The target was a glycosyltransferase from a viral metagenome, and the sequence used may represent only one domain of the protein.

Target sequence: MTKIPKQIIQTSIYKQPQYVIDMLKYHAPDWEYKHFTDKEIVQYFINHPIPEFPNIINRFWKIKRGEHKADLFRYYILYNEGGVYIDSDAMLKQNLDNIAKEYEYFSVNSYLEGTVFQGFLGAMPHNQIIYKALKDVYEINNDYLTEHYYVLTSNMYLFVHNNLYDFEYKLYRELKSDHEKACTVNDKNEIILIHYWKDKVIPNILDTKTSDEMRENSLSAHI

The site comprised the target's helical residues D38, K39, V42, Q43, I46, N47, I56, I57, N58 and W61, together with loop residues P49, I50, P51, P54 and N55. All structures and binding outcomes described here were computed, and none was measured experimentally.

The starting design was a 64-residue minibinder: SIDYSNFTDAQFEALLPPLKAQFVAMYDEVEENPGDGDLLEAFEEFLVELEIHLEARQDFKARQ

Structure prediction before any mutation:
Amino acid sequence: MTKIPKQIIQTSIYKQPQYVIDMLKYHAPDWEYKHFTDKEIVQYFINHPIPEFPNIINRFWKIKRGEHKADLFRYYILYNEGGVYIDSDAMLKQNLDNIAKEYEYFSVNSYLEGTVFQGFLGAMPHNQIIYKALKDVYEINNDYLTEHYYVLTSNMYLFVHNNLYDFEYKLYRELKSDHEKACTVNDKNEIILIHYWKDKVIPNILDTKTSDEMRENSLSAHI
Amino acid sequence: SIDYSNFTDAQFEALLPPLKAQFVAMYDEVEENPGDGDLLEAFEEFLVELEIHLEARQDFKARQ
């Protein structure tokens, strides 16, 4: 029996097309589906206050990058309710019950060494790794966050790897193919999630463009 | 700013729905008028006041 509450959380500017919903229903038939726009995120904050994080709405509004806004919300709702967050452009390749199993937390170590992929996270309510990530994004200086695009993913890696926890958790791995989408694999190297399913461009760290320049172009195409 | 120090439960419950409605209306206006700096400033001021209300509401409920 899974410990993580059976709900899937996605965020995007617009509601997902039907083929995304069908894919999720195929791989996660017993999981409730919840989708949030930015307006619905703020409505969630209004309706689900957490006393330790009283300025969450203004924090969300002032965060400059959409990806970091999404990080704040995904940590908040996973901390408050638990569940599995899946990026809006990702495709499950296995049954979600077989991925979540009886873990109290799972995440994906990125192909970028020392970082955690934020597009696939599962947790019980009040999980301590999620708590540390939420506190980090809530408290970090806004200009520093804007200037250091990967800081939250690097800090989450430290929260996972530099602490001892008394709950069962799983760290999956992200692999990047030479000419295709990044994916998450299990210990048998079976693909469990395809990243960037609807996106033909994967950021290349050897490209002459800056990370900020590449991210700005992606935000213009909307997630 | 509203002084919440003597608000009752009924006053908190009566004020929340119109605050939610105001959030939706102003959010939609800002989205429809992305270059209007005065509108954006008014919205940001509203968000500050909204959070003051929400924090006071939480403090009230904690004192039950």
């Amino acid at each position: 029996m899974t410990k993580i509450p059976k709900q899937i959380i996605q965020t995007s500017i617009y509601k997902q097309p039907q083929y995304v919903i069908d894919m999720l229903k195929y791989h996660a038939p017993d999981w409730e589906y919840k989708h949030f726009t930015d307006k619905e995120i703020v409505q969630y904050f209004i309706n689900h206050p957490i006393p330790e994080f009283p300025n969450i709405i203004n924090r969300f509004w002032k965060i400059k990058r959409g990806e970091h806004k999404a990080d704040l919300f995904r940590y908040y709702i996973l901390y408050n309710e638990g569940g599995v967050y899946i990026d809006s452009d990702a495709m499950l390749k296995q049954n979600l019950d077989n991925i979540a199993k009886e873990y109290e937390y799972f995440s994906v170590n990125s192909y970028l060494e020392g970082t955690v992929f934020q597009g696939f996270l599962g947790a019980m309510p009040h999980n301590q790794i999620i708590y540390k990530a939420l506190k980090d994004v809530y408290e970090i200086n806004n200009d520093y966050l804007t200037e250091h695009y990967y800081v939250l993913t690097s800090n989450m890696y430290l929260f996972v790897h530099n602490n001892l926890y008394d709950f069962e958790y799983k760290l999956y791995r992200e692999l990047k193919s030479d000419h295709e989408k990044a994916c998450t694999v299990n210990d048998k190297n079976e693909i469990i999630l395809i990243h960037y399913w609807k996106d033909k461009v994967i950021p290349n760290i050897l490209d002459t463009k800056t990370s900020d320049e590449m991210r700005e172009n992606s935000l213009s195409a909307h997630i | 700013s509203i002084d919440y120090s003597n608000f009752t439960d009924a006053q908190f419950e009566a004020l929340l729905p119109p605050l939610k409605a105001q959030f939706v209306a102003m959010y939609d206006e800002v989205e429809e008028n992305p270059g209007d700096g005065d509108l954006l400033e008014a919205f940001e001021e509203f968000l500050v006041e909204l959070e003051i209300h929400l924090e006071a509401r939480q403090d009230f409920k904690a004192r039950q």

Two binder helices faced the site. In helix 1, K20 lay against target I46 and hydrogen-bonded to N47, F23 covered target K39, V42 and Q43, and Y27 and D28 met target K39 through packing and a salt bridge, respectively. In helix 2, L40, F43, E44 and L47 gathered around target W61, while L50 and L54 rested on target I46. Binder E51 engaged the target stretch from N55 to N58, and binder E55 and Q58 reached target P54 and P49, respectively. Each mutant was built from and compared with the baseline, meaning the best design up to that point. Edits always refer to binder residues.

Q58R was predicted to be deleterious. Near the end of helix 2, the glutamine had packed against target P49, and the arginine kept that contact while extending to P54. However, binder E55 lost its own contact with P54, and binder F23 lost target Q43. The longer side chain may simply have displaced a neighbor, while bringing a charge to prolines that offered it no partner.

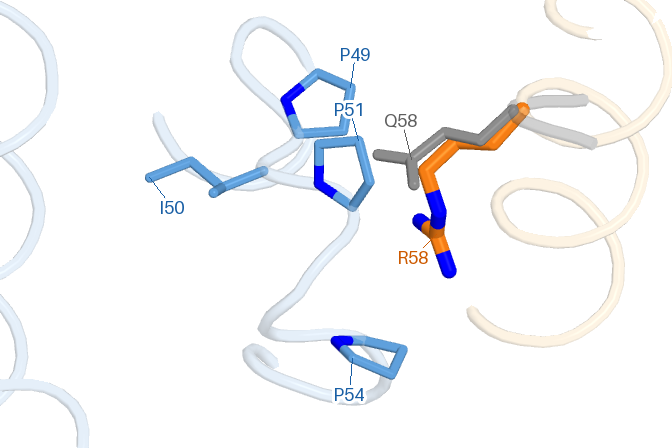
Q58R beside target P49, I50, P51 and P54, with the old side chain in gray, the new one in orange and target residues in blue. These views use one predicted model apiece and draw its polar contacts as dashes; the text counts only contacts that most of the models share.

The E44D mutant was also predicted to be deleterious. The helix 2 glutamate had both hydrogen-bonded to target W61 and packed against it. Aspartate, shorter by one methylene, preserved the hydrogen bond and formed a salt bridge with target K62, but gave up the packing. Binder Q58 also picked up target P51. Nonpolar contact with the tryptophan was probably worth more than these gains, since exposed salt bridges compete with water and often contribute little.

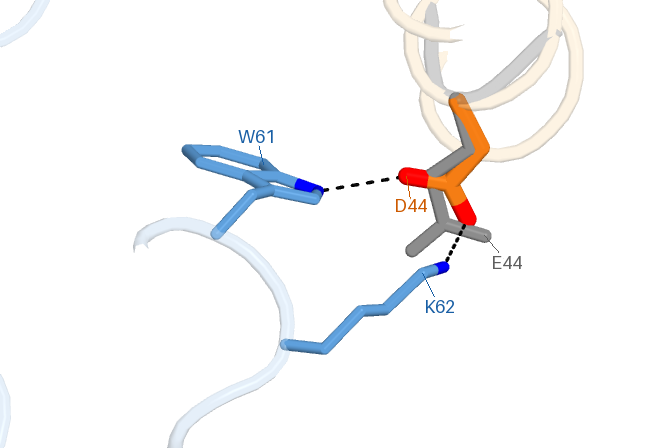
E44D with target W61 and K62.

For Q58L, the predicted effect was beneficial. Whereas glutamine had packed only on target P49, leucine lay against both P49 and P51. Proline rings present largely nonpolar surfaces, so a compact aliphatic side chain plausibly suited this loop better than either an amide or the charged arginine. The mutant became the baseline.

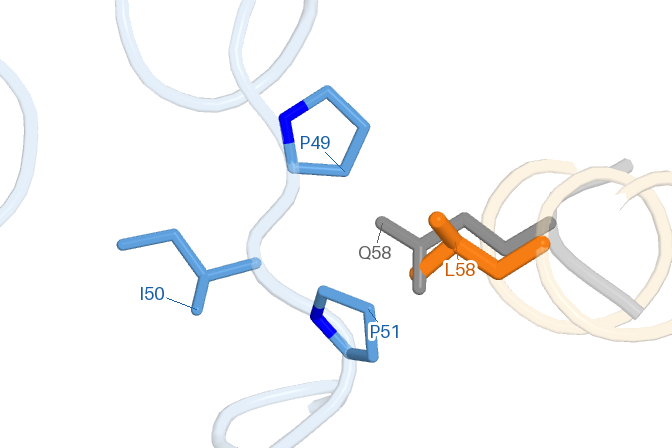
Q58L with target P49, I50 and P51.

E44W+E51K+L54R+L58F was predicted to be strongly deleterious. No reliable bound arrangement emerged, so the new contacts could not be assessed. In the baseline, these helix 2 positions had engaged target W61, the N55 to N58 stretch, I46 and the P49/P51 pair, respectively. Lysine at 51 could not accept hydrogen bonds as glutamate did, and arginine at 54 introduced a charge beside a hydrophobic target residue. Either could have contributed, as could the bulkier aromatics at 44 and 58.

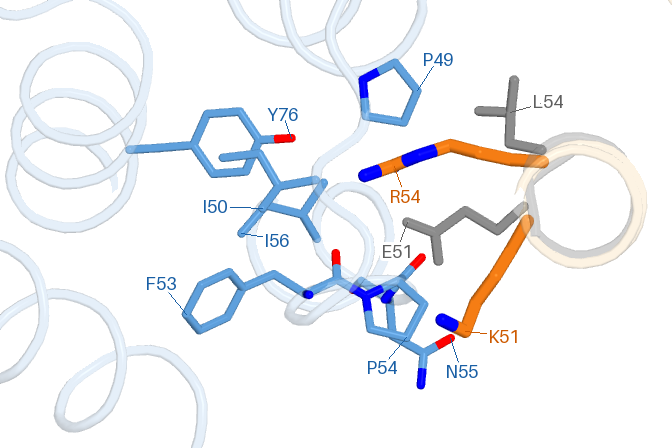
E51K and L54R, laid onto the baseline pose, with target P49, I50, F53, P54, N55, I56 and Y76.

A strongly deleterious effect was likewise predicted for Y27H+F43P+E51F+L58M. The mutant could not be placed on the target with confidence. Proline at 43 removed an aromatic partner of target W61 and may have distorted helix 2, while phenylalanine at 51 had no polar group with which to bond to the target backbone. The side chains packing on target K39 and the proline loop changed too, so no single edit could be blamed.

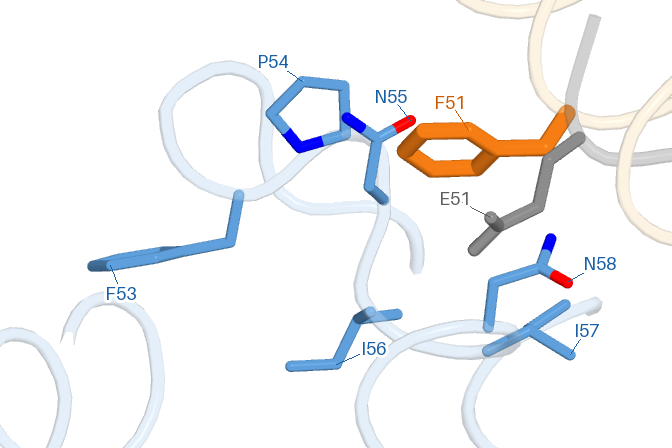
E51F, superimposed on the baseline pose, with target F53, P54, N55, I56, I57 and N58.

E51D was predicted to be beneficial. The glutamate had packed on target N55, I57 and N58 and hydrogen-bonded to the backbone of I56, I57 and N58, as well as to the N58 side chain. Aspartate retained only the packing on N55 and I57 and the backbone bonds to I57 and N58, but neighboring binder L50 now reached target I57. The shorter, less flexible side chain may have let helix 2 settle more snugly while still satisfying backbone amides, suggesting that fit mattered more than the number of hydrogen bonds. D51 was carried forward.

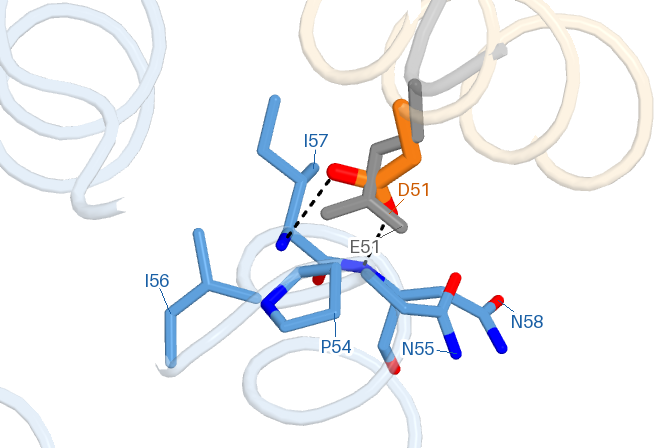
E51D with target P54, N55, I56, I57 and N58.

The combination F23N+D28E+V48I+L50D was predicted to be severely deleterious. Its binding mode was left unresolved. In the baseline, binder F23 had spanned target K39, V42, Q43 and I46, and binder L50 had bridged target I46 and I57. Making both polar probably undermined the hydrophobic center of the interface. D28E, at the salt bridge to target K39, and V48I, at a marginal contact with target N58, were more conservative, although their effects were not separated.

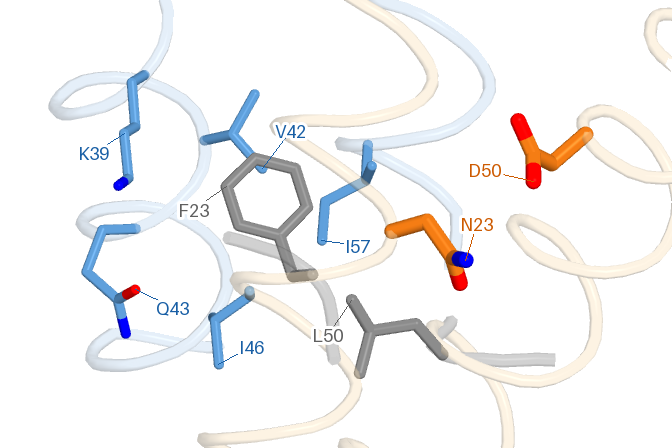
F23N and L50D with target K39, V42, Q43, I46 and I57.

L54Y was predicted to be strongly deleterious. The helix 2 leucine had rested on target I46. Tyrosine instead packed against target F45, P49 and I56, and hydrogen-bonded to Y76 and the backbone of I50 and F53. Despite this richer set of contacts, position 54 no longer packed on I46, and binder F23 lost both target Q43 and I46. Accommodating the large ring may have shifted the binder and loosened helix 1, outweighing the local gains.

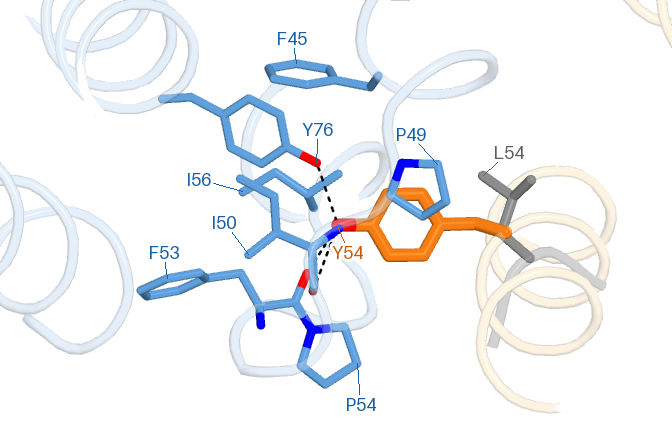
L54Y with target F45, P49, I50, F53, P54, I56 and Y76.

For L16E+Y27K+L40N+E55R, the prediction was again markedly deleterious. The model offered no trustworthy complex. Binder L16 and L40 had only grazed target I46 and W61, respectively, and E55 had packed on target P54. Binder Y27, however, had by now lain against both target K39 and W61. Replacing its ring with a positive charge next to K39 was a plausible cause, though not one isolated by this mutant.

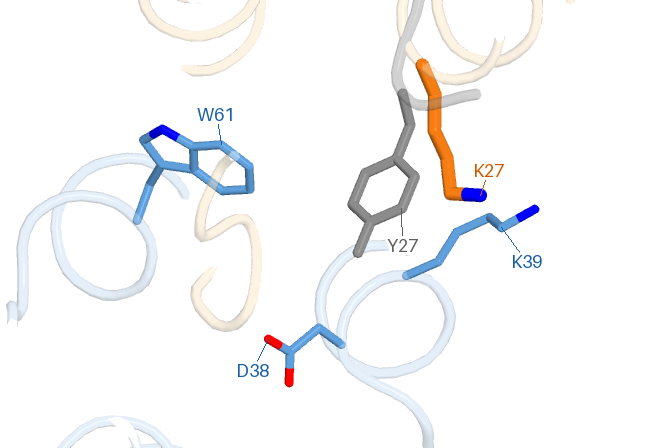
Y27K, laid onto the baseline pose, with target D38, K39 and W61.

L16Y+Y27F+H53F+E55A was predicted to be beneficial. In helix 1, tyrosine at 16 turned a marginal contact into hydrogen bonds with target N47 and the backbone of I46. Phenylalanine at 27 kept the packing on target K39 and W61 and added D38, suggesting that the old hydroxyl was dispensable. In helix 2, position 53 made no persistent target contact before or after, and alanine at 55 only brushed target P54, while binder L58 gained target I50. The gain could not be assigned to any one edit, and all four entered the baseline.

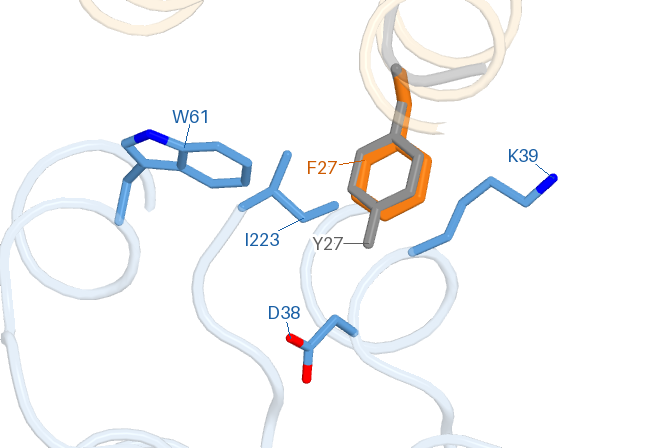
Y27F with target D38, K39, W61 and I223.

D9S was predicted to be neutral. Neither aspartate nor serine at this helix 1 position made lasting contact with the target, consistent with the lack of effect. A salt bridge appeared between binder E44 and target K62 without a discernible benefit, and the baseline was retained.

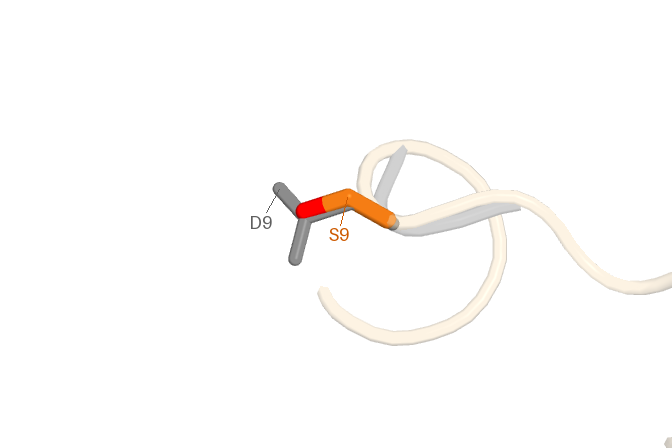
D9S, with no target residue close enough to be drawn.

The predicted effect of V30M was neutral as well. The helix 1 valine had no stable target partner, whereas the longer methionine reached target W61. Binder V24 also packed on target K39, and the salt bridge from binder E44 to target K62 reappeared. These additions may have been too peripheral to matter, and the edit was not kept.

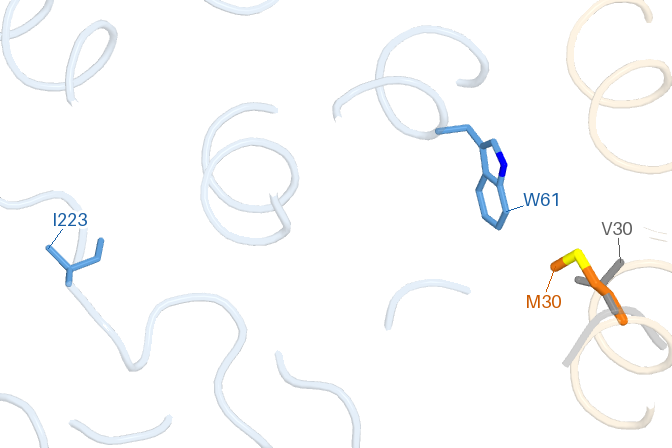
V30M with target W61 and I223.

Y16F+V24Y+F27T+E44I was predicted to be strongly deleterious. Where this mutant would sit on the target remained uncertain. Y16F removed the hydroxyl available for hydrogen bonding near target I46 and N47, and V24Y added bulk where valine had scarcely met target K39 and Q43. F27T took away the ring covering target D38, K39 and W61, and E44I eliminated a hydrogen-bonding partner of W61. Disturbing the tryptophan's contacts from both helices may have been costly, but the individual contributions were unknown.

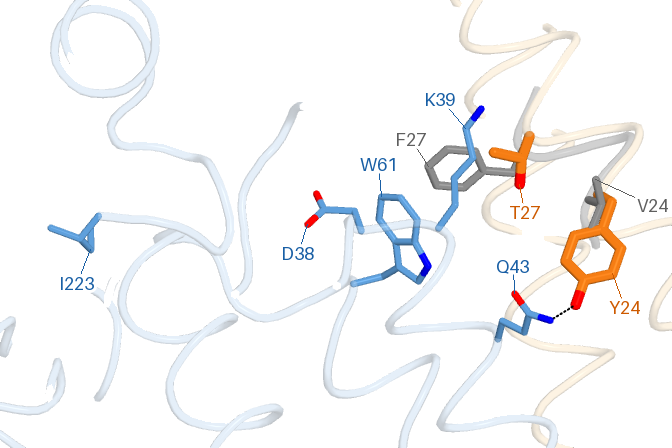
F27T and V24Y, superimposed on the baseline pose, with target D38, K39, Q43, W61 and I223.

L40E was predicted to be neutral. Both leucine and glutamate made only glancing contact with target W61, so this helix 2 position was probably exposed enough to tolerate a charge. Binder E44 lost its hydrogen bond to W61 without evident penalty, in keeping with the idea that its packing mattered more. The baseline was unchanged.

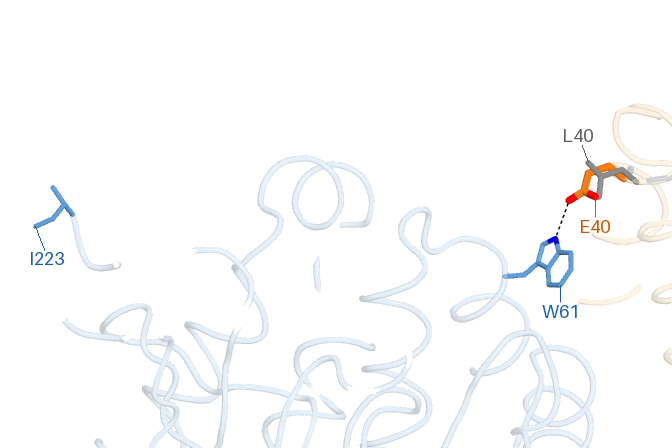
L40E with target W61 and I223.

A neutral outcome was predicted for V30I. Like valine, isoleucine formed no sustained contact with the target, and its extra carbon apparently added nothing to the interface. V30 was retained.

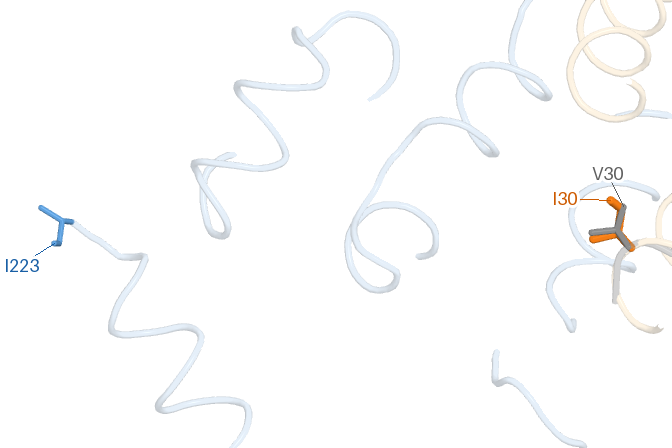
V30I with target I223.

The best design overall was therefore L16Y+Y27F+E51D+H53F+E55A+Q58L, relative to the starting sequence. It was predicted to bind far better than the starting design, and its interface was modelled with confidence.

Final sequence: SIDYSNFTDAQFEALYPPLKAQFVAMFDEVEENPGDGDLLEAFEEFLVELDIFLAARLDFKARQ

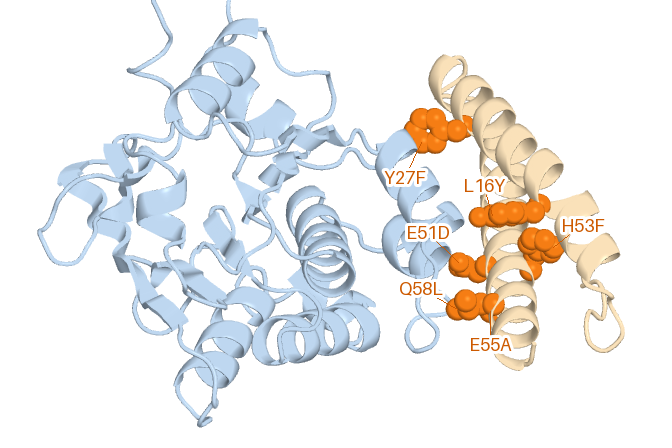
The whole final complex, with the target in pale blue, the binder in pale orange and side chains that differ from the start as orange spheres.

Taken together, the predictions favored a hydrophobic center in which binder F23, L50 and L54 covered target I46, and binder F27, F43 and L47 surrounded target W61, alongside a glutamate at 44 long enough to pack on that ring. Single edits supported leucine at 58 against the target's proline loop, leucine over tyrosine at 54, and a short aspartate at 51 to accept hydrogen bonds from the backbone of target I57 and N58. The favored design also paired binder Y16 and K20 with target N47 and binder D28 with target K39, although these polar contacts were not tested individually. Binder positions 9, 30 and 40 tolerated the changes tried but offered no gain.

The predictions disfavored arginine at 58, a shorter acid at 44 and a large aromatic at 54. With less certainty, because the edits came in groups, they also argued against polar or charged replacements at 23, 27, 50 and 54, loss of the carboxylate at 51, and proline within helix 2. Added contacts were a poor guide on their own, particularly when they came at the expense of existing packing on target I46 or W61.